Q: The target is an ArsR-family helix-turn-helix transcriptional regulator from Geobacteraceae.

Target sequence: MEKIAVVFQSLDDVTRLRILALLLKESELCVCDLVAVLQLPQSTVSRHLSLLKNSGWLTDRRHGLWIYYSINRSLAPVQQFLVPVLVNFVSSSQTAKDDLDRLENLSRGNCCA

Starting nanobody, numbered sequentially along its chain: QVQLVESGGGLVQAGGSLRLSCAASGNISSIAAMGWYRQTPGSQRELVATILRLYGDFAGNTNYVDSVKGRFTISGDNAKNTVYLQMSSLKPEDTAVYYCNLWQPSSDGLGLDYYWGQGTQVTVSS

This is the structural model for those sequences.
């Protein structure tokens, strides 16, 4: 029961939903690109990324000086069944579409190079 | 308008193996949850194994009910839109109708679609 509550608590935030929507479209993003797209302070974005990692939604890897995040390849069953819900209701929202447009217009790699 | 077709069921002795296939055709999303369920007469369908399709690929996001861990393996073939259930060390308790399921966003973005196959019988004799 406690693990399920942690999963739902992780989704109770607009910034975390925006991050998930981006990573459900792009298989991997660096923290720099996420900061630029979300238009939030890096400390704020990093805290939300850590919360999503600790709840099992994301994994990270280091490459040079930069950290890249992706959807965990070992999601719990409740998370697996929530992914189509998030895609349908969150990723299709205007906020998520605007975020994705900013990502596509960003000169990717410059921030994390 | 997805169709799911299961195959590979049959009669097998305890300790034996079977491989079930679930071929999906139609408008399949790049993101979908798929799985195998089983049902005995008089009971509700029980989840057996799940696999998540992300970015158009079946890439390792699997889960199993405890009673089949170590004996069953779910996998997918991206090119064929087919999910497999490799069943090993079969027991009489595994006797059931096995159903494939797909759960995905609708193509119009306004809802969720779920689909079931017709089922395939697995019978494990002692």
């Amino acid at each position: 029961m406690e693990k399920i509550a942690v999963v739902f608590q992780s989704l109770d935030d607009v910034t975390r939903l925006r991050i998930l929507a981006l990573l459900l479209k792009e298989s991997e993003l660096c923290v720099c690109d996420l900061v630029a797209v979300l238009q939030l302070p890096q400390s704020t974005v990093s805290r939300h990324l850590s919360l999503l990692k600790n709840s099992g939604w994301l994994t990270d890897r280091r490459h040079g000086l930069w950290i890249y995040y992706s959807i965990n390849r070992s999601l719990a069953p409740v998370q697996q069944f929530l992914v189509p819900v998030l895609v349908n209701f969150v990723s299709s929202s205007q906020t998520a579409k605007d975020d994705l447009d900013r990502l596509e217009n960003l000169s990717r790699g410059n921030c994390c190079a | 308008q997805v169709q799911l077709v299961e195959s590979g069921g049959g009669l097998v002795q305890a300790g034996g193996s079977l491989r079930l296939s679930c071929a999906a055709s139609g408008n399949i999303s790049s993101i979908a949850a798929m799985g195998w369920y089983r049902q005995t007469p008089g009971s509700q369908r029980e989840l057996v194994a799940t696999i998540l399709r992300l970015y158009g690929d079946f890439a390792g996001n699997t889960n199993y009910v405890d009673s089949v861990k170590g004996r069953f393996t779910i996998s997918g073939d991206n090119a064929k839109n087919t999910v497999y259930l490799q069943m090993s060390s079969l027991k009489p308790e595994d006797t059931a109708v096995y159903y494939c399921n797909l759960w995905q966003p609708s193509s119009d973005g306004l809802g969720l679609d779920y689909y079931w196959g017709q089922g395939t019988q697995v019978t494990v004799s002692s």

A: Every structure and every effect on binding discussed here is predicted by computation, not measured.

Q: The first trial changes the binder's isoleucine 31 to tryptophan, in CDR1. What happens?

A: Computed binding goes up, and this becomes the working design. Ile31 rests against only the target's Val87. Trp31 keeps that contact, reaches Leu24, Lys25 and Val83, and hydrogen bonds to the Leu24 backbone. The binder's Ala59 loses a backbone hydrogen bond to the target's Arg73, but bridging two helical stretches with one large ring apparently outweighs the loss.

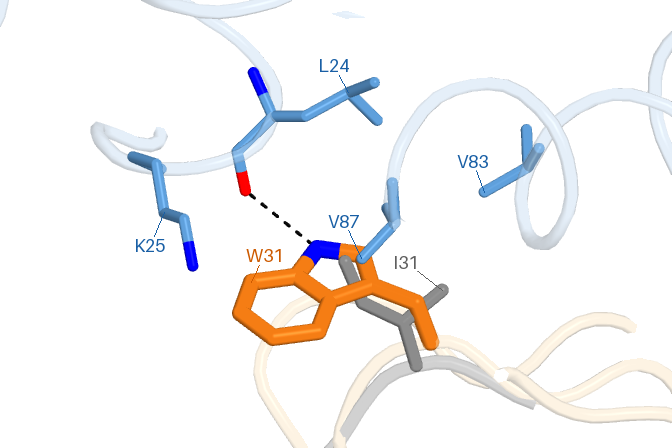
Isoleucine 31 to tryptophan, with the old side chain in gray, the new one in orange, and the target's Leu24, Lys25, Val83 and Val87 in blue. Each close-up shows one of several predicted models, with close polar atoms joined by dashes; the text follows the consensus of the predictions, so the two can differ.

Q: What about serine 106 to phenylalanine, in CDR3?

A: It comes out behind in the prediction, so serine stays. Ser106 only grazes the target's Asn88. The variant cannot be placed reliably on the target, so there are no new contacts to explain the decline.

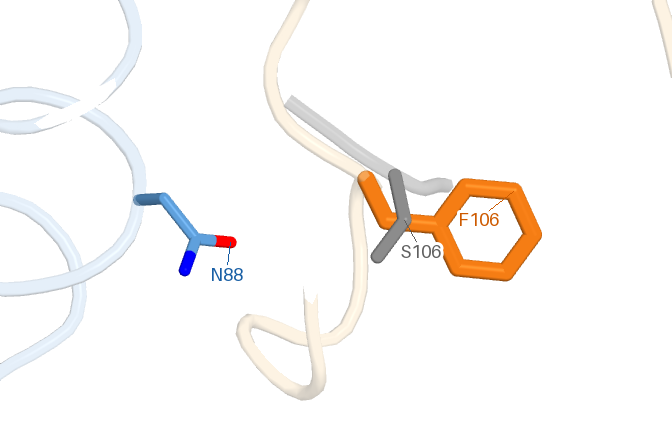
Serine 106 to phenylalanine, beside the target's Asn88.

Q: And leucine 52 to histidine, in CDR2?

A: Computed binding goes down sharply. Leu52 lies against the target's Gln80 and Val83, whereas histidine leaves the arrangement of the complex uncertain. A rigid, polar ring may be a poor substitute for a hydrophobic side chain here.

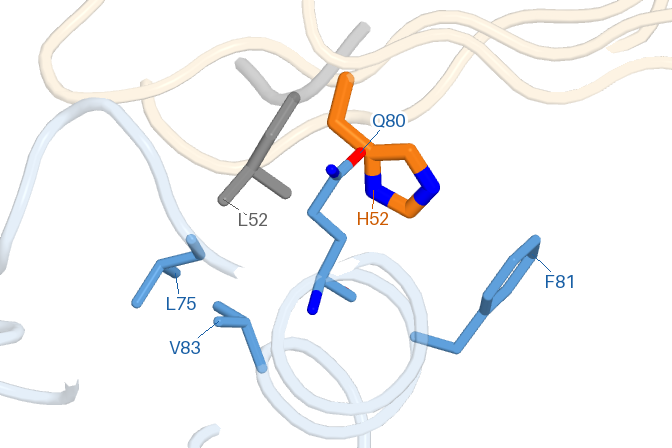
Leucine 52 to histidine, with the target's Leu75, Gln80, Phe81 and Val83.

Q: How does proline 105 to asparagine fare in CDR3?

A: It falls far behind in the prediction. Pro105 sits against Pro84, Val87 and Asn88 on a target helix, and no dependable model of the complex emerges without it. Proline probably supplies both a nonpolar surface and a restraint on the loop's shape, and asparagine would replace neither.

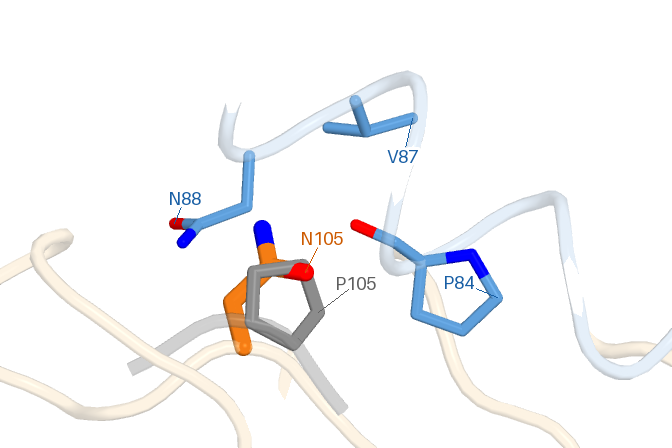
Proline 105 to asparagine, near the target's Pro84, Val87 and Asn88.

Q: In the same loop, what does tryptophan 103 to leucine do?

A: Computed binding stays about level, and the working design keeps tryptophan. Trp103 contacts the target's Phe81 and Pro84 and hydrogen bonds to the Phe81 backbone. Leucine loses the bond but touches both residues, while the binder's Ala33 gains contact with Pro84. This suggests that covering the nonpolar patch matters more than the hydrogen bond.

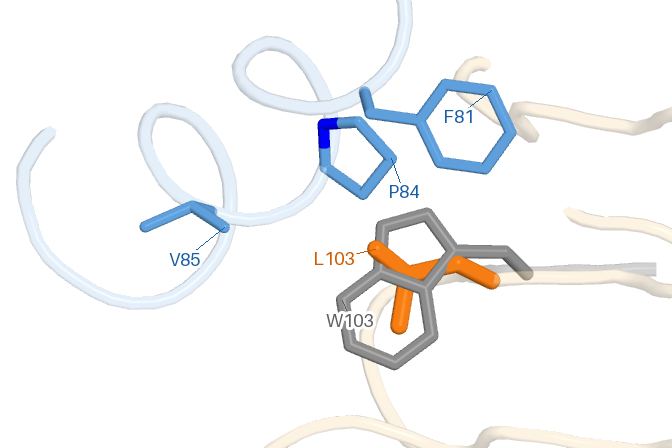
Tryptophan 103 to leucine, with the target's Phe81, Pro84 and Val85.

Q: What happens with serine 106 to isoleucine?

A: The prediction is essentially unchanged, and the mutation is not kept. Like serine, isoleucine only brushes the target's Asn88, although the binder's Leu110 picks up contact with the target's Phe89. Given the phenylalanine result too, extra hydrophobic bulk at 106 seems to offer nothing.

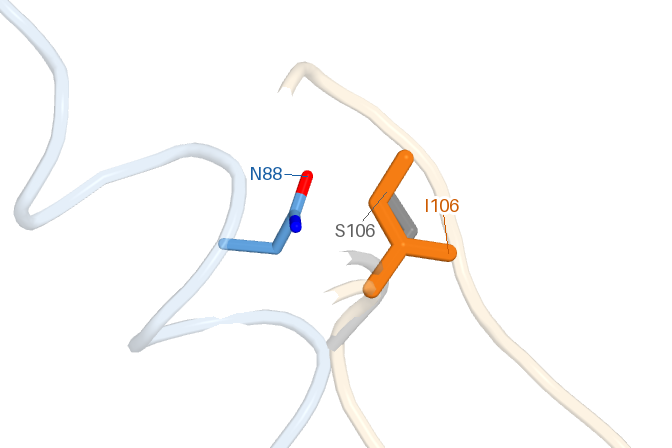
Serine 106 to isoleucine, next to the target's Asn88.

Q: Back in CDR2, how about tyrosine 55 to asparagine?

A: This mutation sends computed binding down steeply. Tyr55 hydrogen bonds to the backbone of the target's Leu23 and lies along Leu24, Glu26 and Ser27, where a helix gives way to a loop. The variant has no trustworthy placement. Asparagine can form hydrogen bonds too, but it is probably too short to reproduce these contacts.

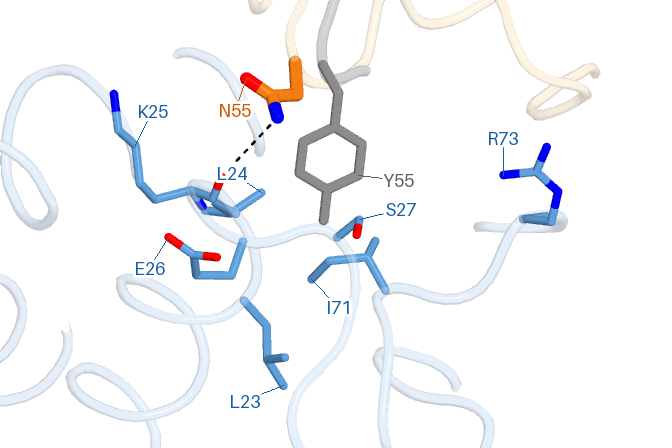
Tyrosine 55 to asparagine, with the target's Leu23 through Ser27, Ile71 and Arg73.

Q: And tyrosine 55 to alanine?

A: Alanine also comes out far behind in the prediction, again with an uncertain complex. It removes both the ring and the hydroxyl. Since neither a small polar nor a small nonpolar residue substitutes, tyrosine's reach likely matters, though these trials do not separate the ring's contribution from the hydrogen bond's.

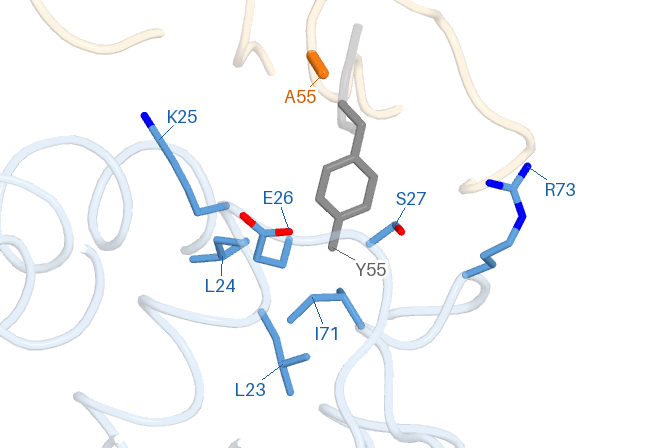
Tyrosine 55 to alanine, shown with the target's Leu23 through Ser27, Ile71 and Arg73.

Q: What comes of leucine 112 to lysine, in CDR3?

A: There is a large drop in computed binding. Leu112 nestles among the target's Pro84, Val85, Asn88 and Phe89, a mostly nonpolar surface. The lysine variant cannot be positioned with confidence, plausibly because burying a charge there is costly.

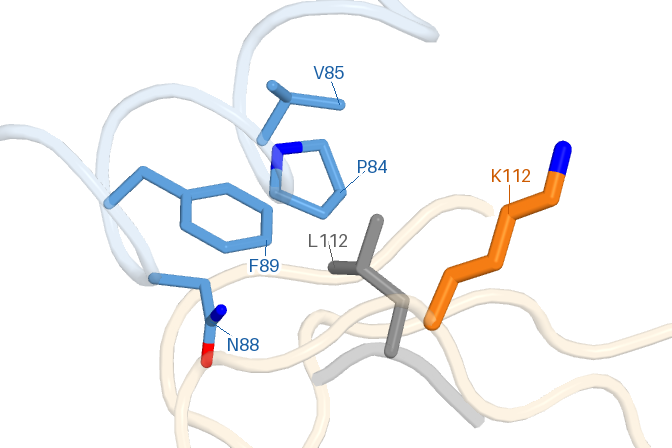
Leucine 112 to lysine, with the variant overlaid on the earlier design's pose beside the target's Pro84, Val85, Asn88 and Phe89.

Q: And leucine 112 to serine?

A: Computed binding again goes far down, so leucine stays. How this variant would sit on the target is also unclear. Serine is uncharged, so charge alone cannot explain both results. The likelier common cause is the loss of leucine's hydrophobic fit against the helix.

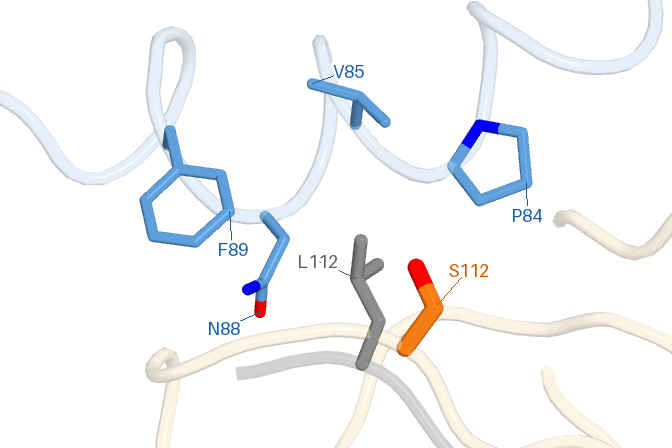
Leucine 112 to serine, with the target's Pro84, Val85, Asn88 and Phe89.

Q: Nearby in CDR3, what does leucine 110 to lysine do?

A: It comes out ahead in the prediction, and Lys110 joins Trp31 in the working design. Both leucine and lysine make only glancing contact with the target's Asn88, so the contacts do not explain the gain. A charged side chain may simply suit a position at the edge of the interface.

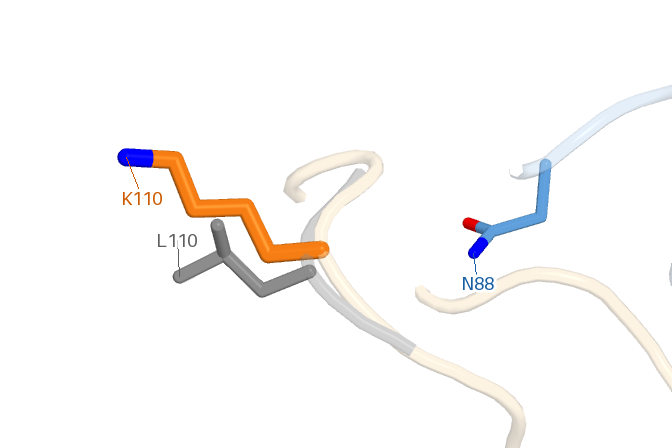
Leucine 110 to lysine, near the target's Asn88.

Q: Returning to CDR1, what about tryptophan 31 to serine?

A: Computed binding goes down, and Trp31 stays. Serine touches only the target's Val87, giving up Leu24, Lys25, Val83 and the backbone hydrogen bond. Elsewhere, the binder's Tyr55 gains contact with the target's Lys25, but its Leu52 loses the target's Gln80 and its Asn61 loses a hydrogen bond to the target's Arg73 backbone. The result supports the idea that tryptophan's span is what helps.

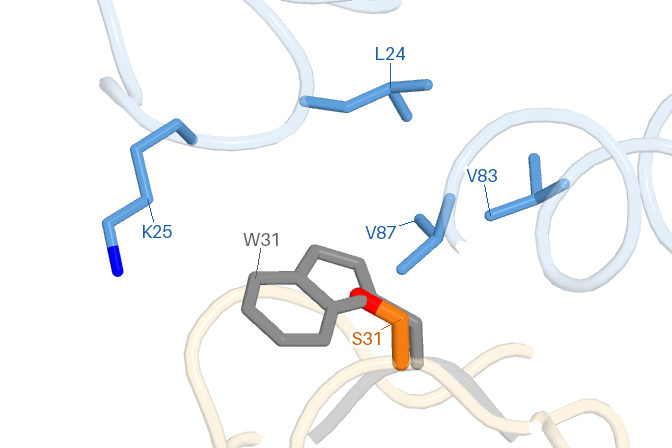
Tryptophan 31 to serine, with the target's Leu24, Lys25, Val83 and Val87.

Q: How does leucine 52 to asparagine turn out?

A: It lands far behind in the prediction. Asn52 still touches the target's Gln80 and adds a hydrogen bond to its backbone, but loses Val83. The binder's Ala33 gains contact with the target's Phe81, while its Asn61 loses the bond to the target's Arg73 backbone. Together with histidine, this suggests that position 52 needs hydrophobic contact, which a new hydrogen bond does not replace.

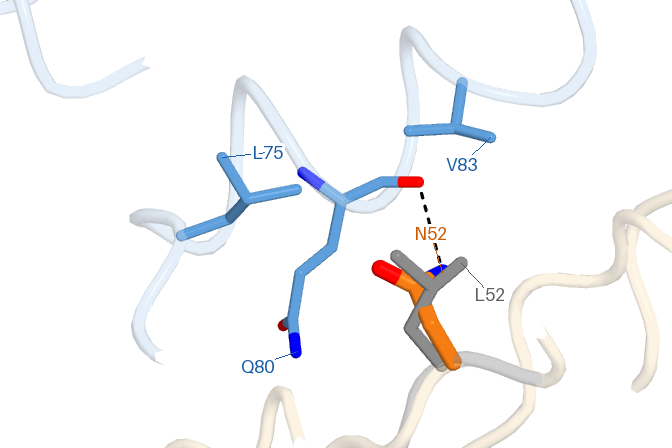
Leucine 52 to asparagine, beside the target's Leu75, Gln80 and Val83.

Q: What about tryptophan 103 to phenylalanine?

A: Computed binding hardly moves, and tryptophan remains. Phenylalanine loses the hydrogen bond to the target's Phe81 backbone, keeps contact with Phe81 and Pro84, and adds Val85. The binder's Ala33 also comes against Phe81. As with leucine, a sizeable hydrophobic side chain appears to be enough.

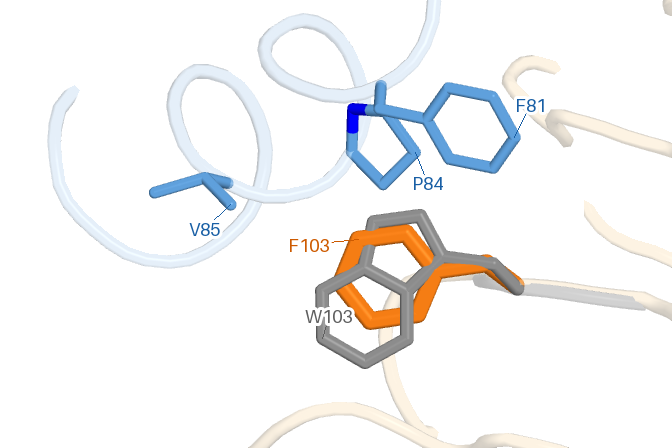
Tryptophan 103 to phenylalanine, with the target's Phe81, Pro84 and Val85.

Q: And leucine 54 to valine, in CDR2?

A: The prediction puts it far behind. In the working design, Leu54 only skims the target's Ile71 and Val83, yet the valine variant has no reliable placement. Such light contacts do not account for so large a loss. Valine branches close to the backbone and might disturb the loop carrying the binder's Leu52 and Tyr55.

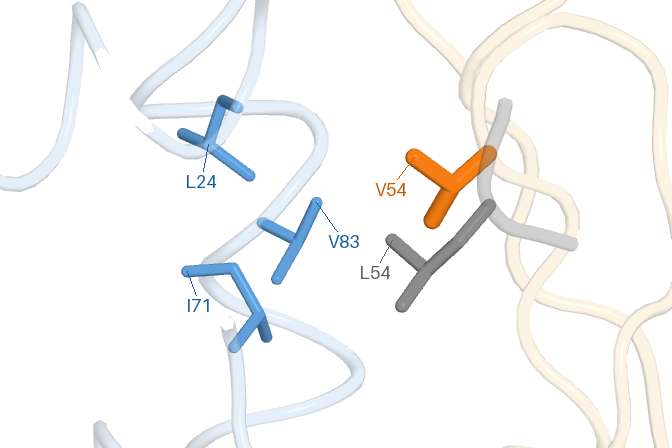
Leucine 54 to valine, near the target's Leu24, Ile71 and Val83.

Q: What does threonine 50 to glutamine do, also in CDR2?

A: Computed binding goes down a long way. Thr50 hydrogen bonds to the target's Gln80 and rests against Phe81, while glutamine leaves the complex ill defined. Both side chains are polar, so the problem may be glutamine's extra length at a close contact.

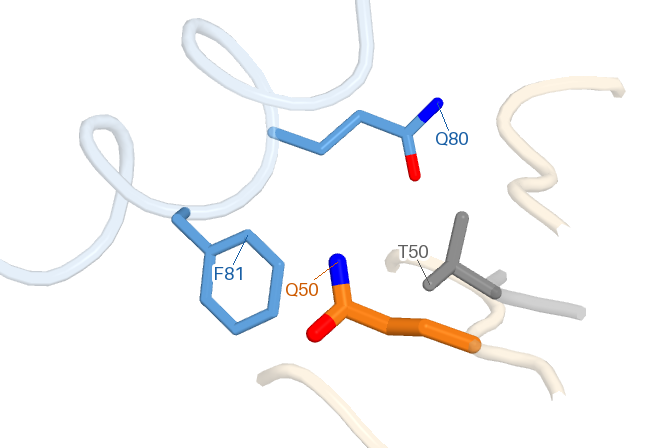
Threonine 50 to glutamine, with the target's Gln80 and Phe81.

Q: How about alanine 33 to leucine, in CDR1?

A: Computed binding goes up sharply, and Leu33 enters the working design. Alanine scarcely reaches the target's Gln80 and Pro84, whereas leucine presses against Gln80 and Phe81. In the binder's framework, Asn63 gains contact with the target's Gln80, and Asn61 loses a hydrogen bond to the target's Leu75 backbone. Leucine probably fills space beside the helix that alanine's methyl group leaves empty.

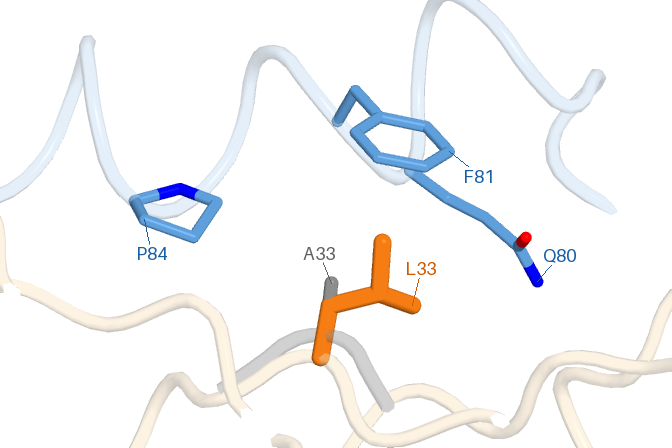
Alanine 33 to leucine, with the target's Gln80, Phe81 and Pro84.

Q: And glutamine 104 to isoleucine, in CDR3?

A: That one comes out behind in the prediction, so glutamine stays. Either side chain makes only marginal contact with the target's Pro84, which leaves the decline unexplained.

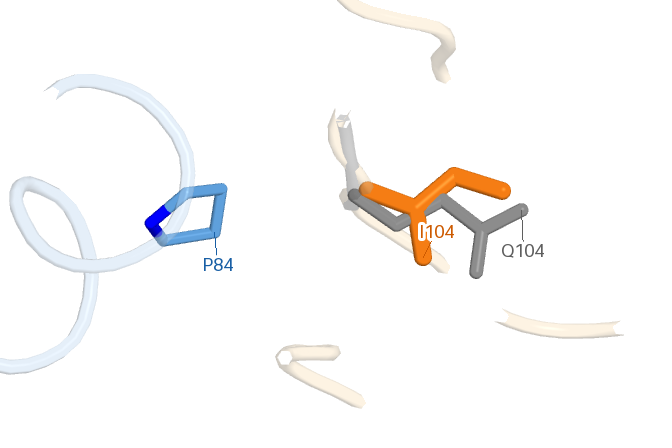
Glutamine 104 to isoleucine, beside the target's Pro84.

Q: Which design is best overall?

A: The one combining isoleucine 31 to tryptophan, alanine 33 to leucine and leucine 110 to lysine. It comes out far ahead of the start in the prediction, and its interface is modelled with confidence.

Final sequence: QVQLVESGGGLVQAGGSLRLSCAASGNISSWALMGWYRQTPGSQRELVATILRLYGDFAGNTNYVDSVKGRFTISGDNAKNTVYLQMSSLKPEDTAVYYCNLWQPSSDGKGLDYYWGQGTQVTVSS

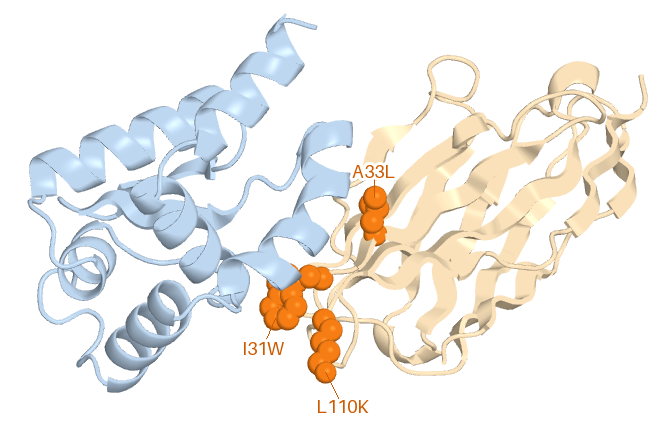
The whole final complex, with the target in pale blue, the binder in pale orange and the side chains that differ from the start as orange spheres.

Q: So what does this target want from a binder?

A: The predictions favor hydrophobic coverage of the target's helical surface from Gln80 to Asn88, extending to the patch from Leu23 to Ser27. On the binder, that means a large aromatic such as tryptophan at 31, leucines at 33, 52 and 112, tyrosine at 55 and proline at 105. Position 103 is more forgiving, with tryptophan, phenylalanine and leucine about equal.

Hydrogen bonds accompany that packing. The binder's compact Thr50 and its framework residues Asn61 and Asn63 all bond to the target's Gln80, and the two asparagines also engage the backbone of the target loop from Asn72 to Leu75. The backbone of the binder's Gly111 bonds to the target's Asn88. Of these binder residues, only Thr50 is tested by mutation.

The predictions disfavor polar replacements at binder positions 52 and 112, small residues at 31 and 55, glutamine at 50 and asparagine at 105. Positions with little contact need care too: lysine is preferred to leucine at 110, while valine at 54, isoleucine at 104 and phenylalanine at 106 all lower computed binding.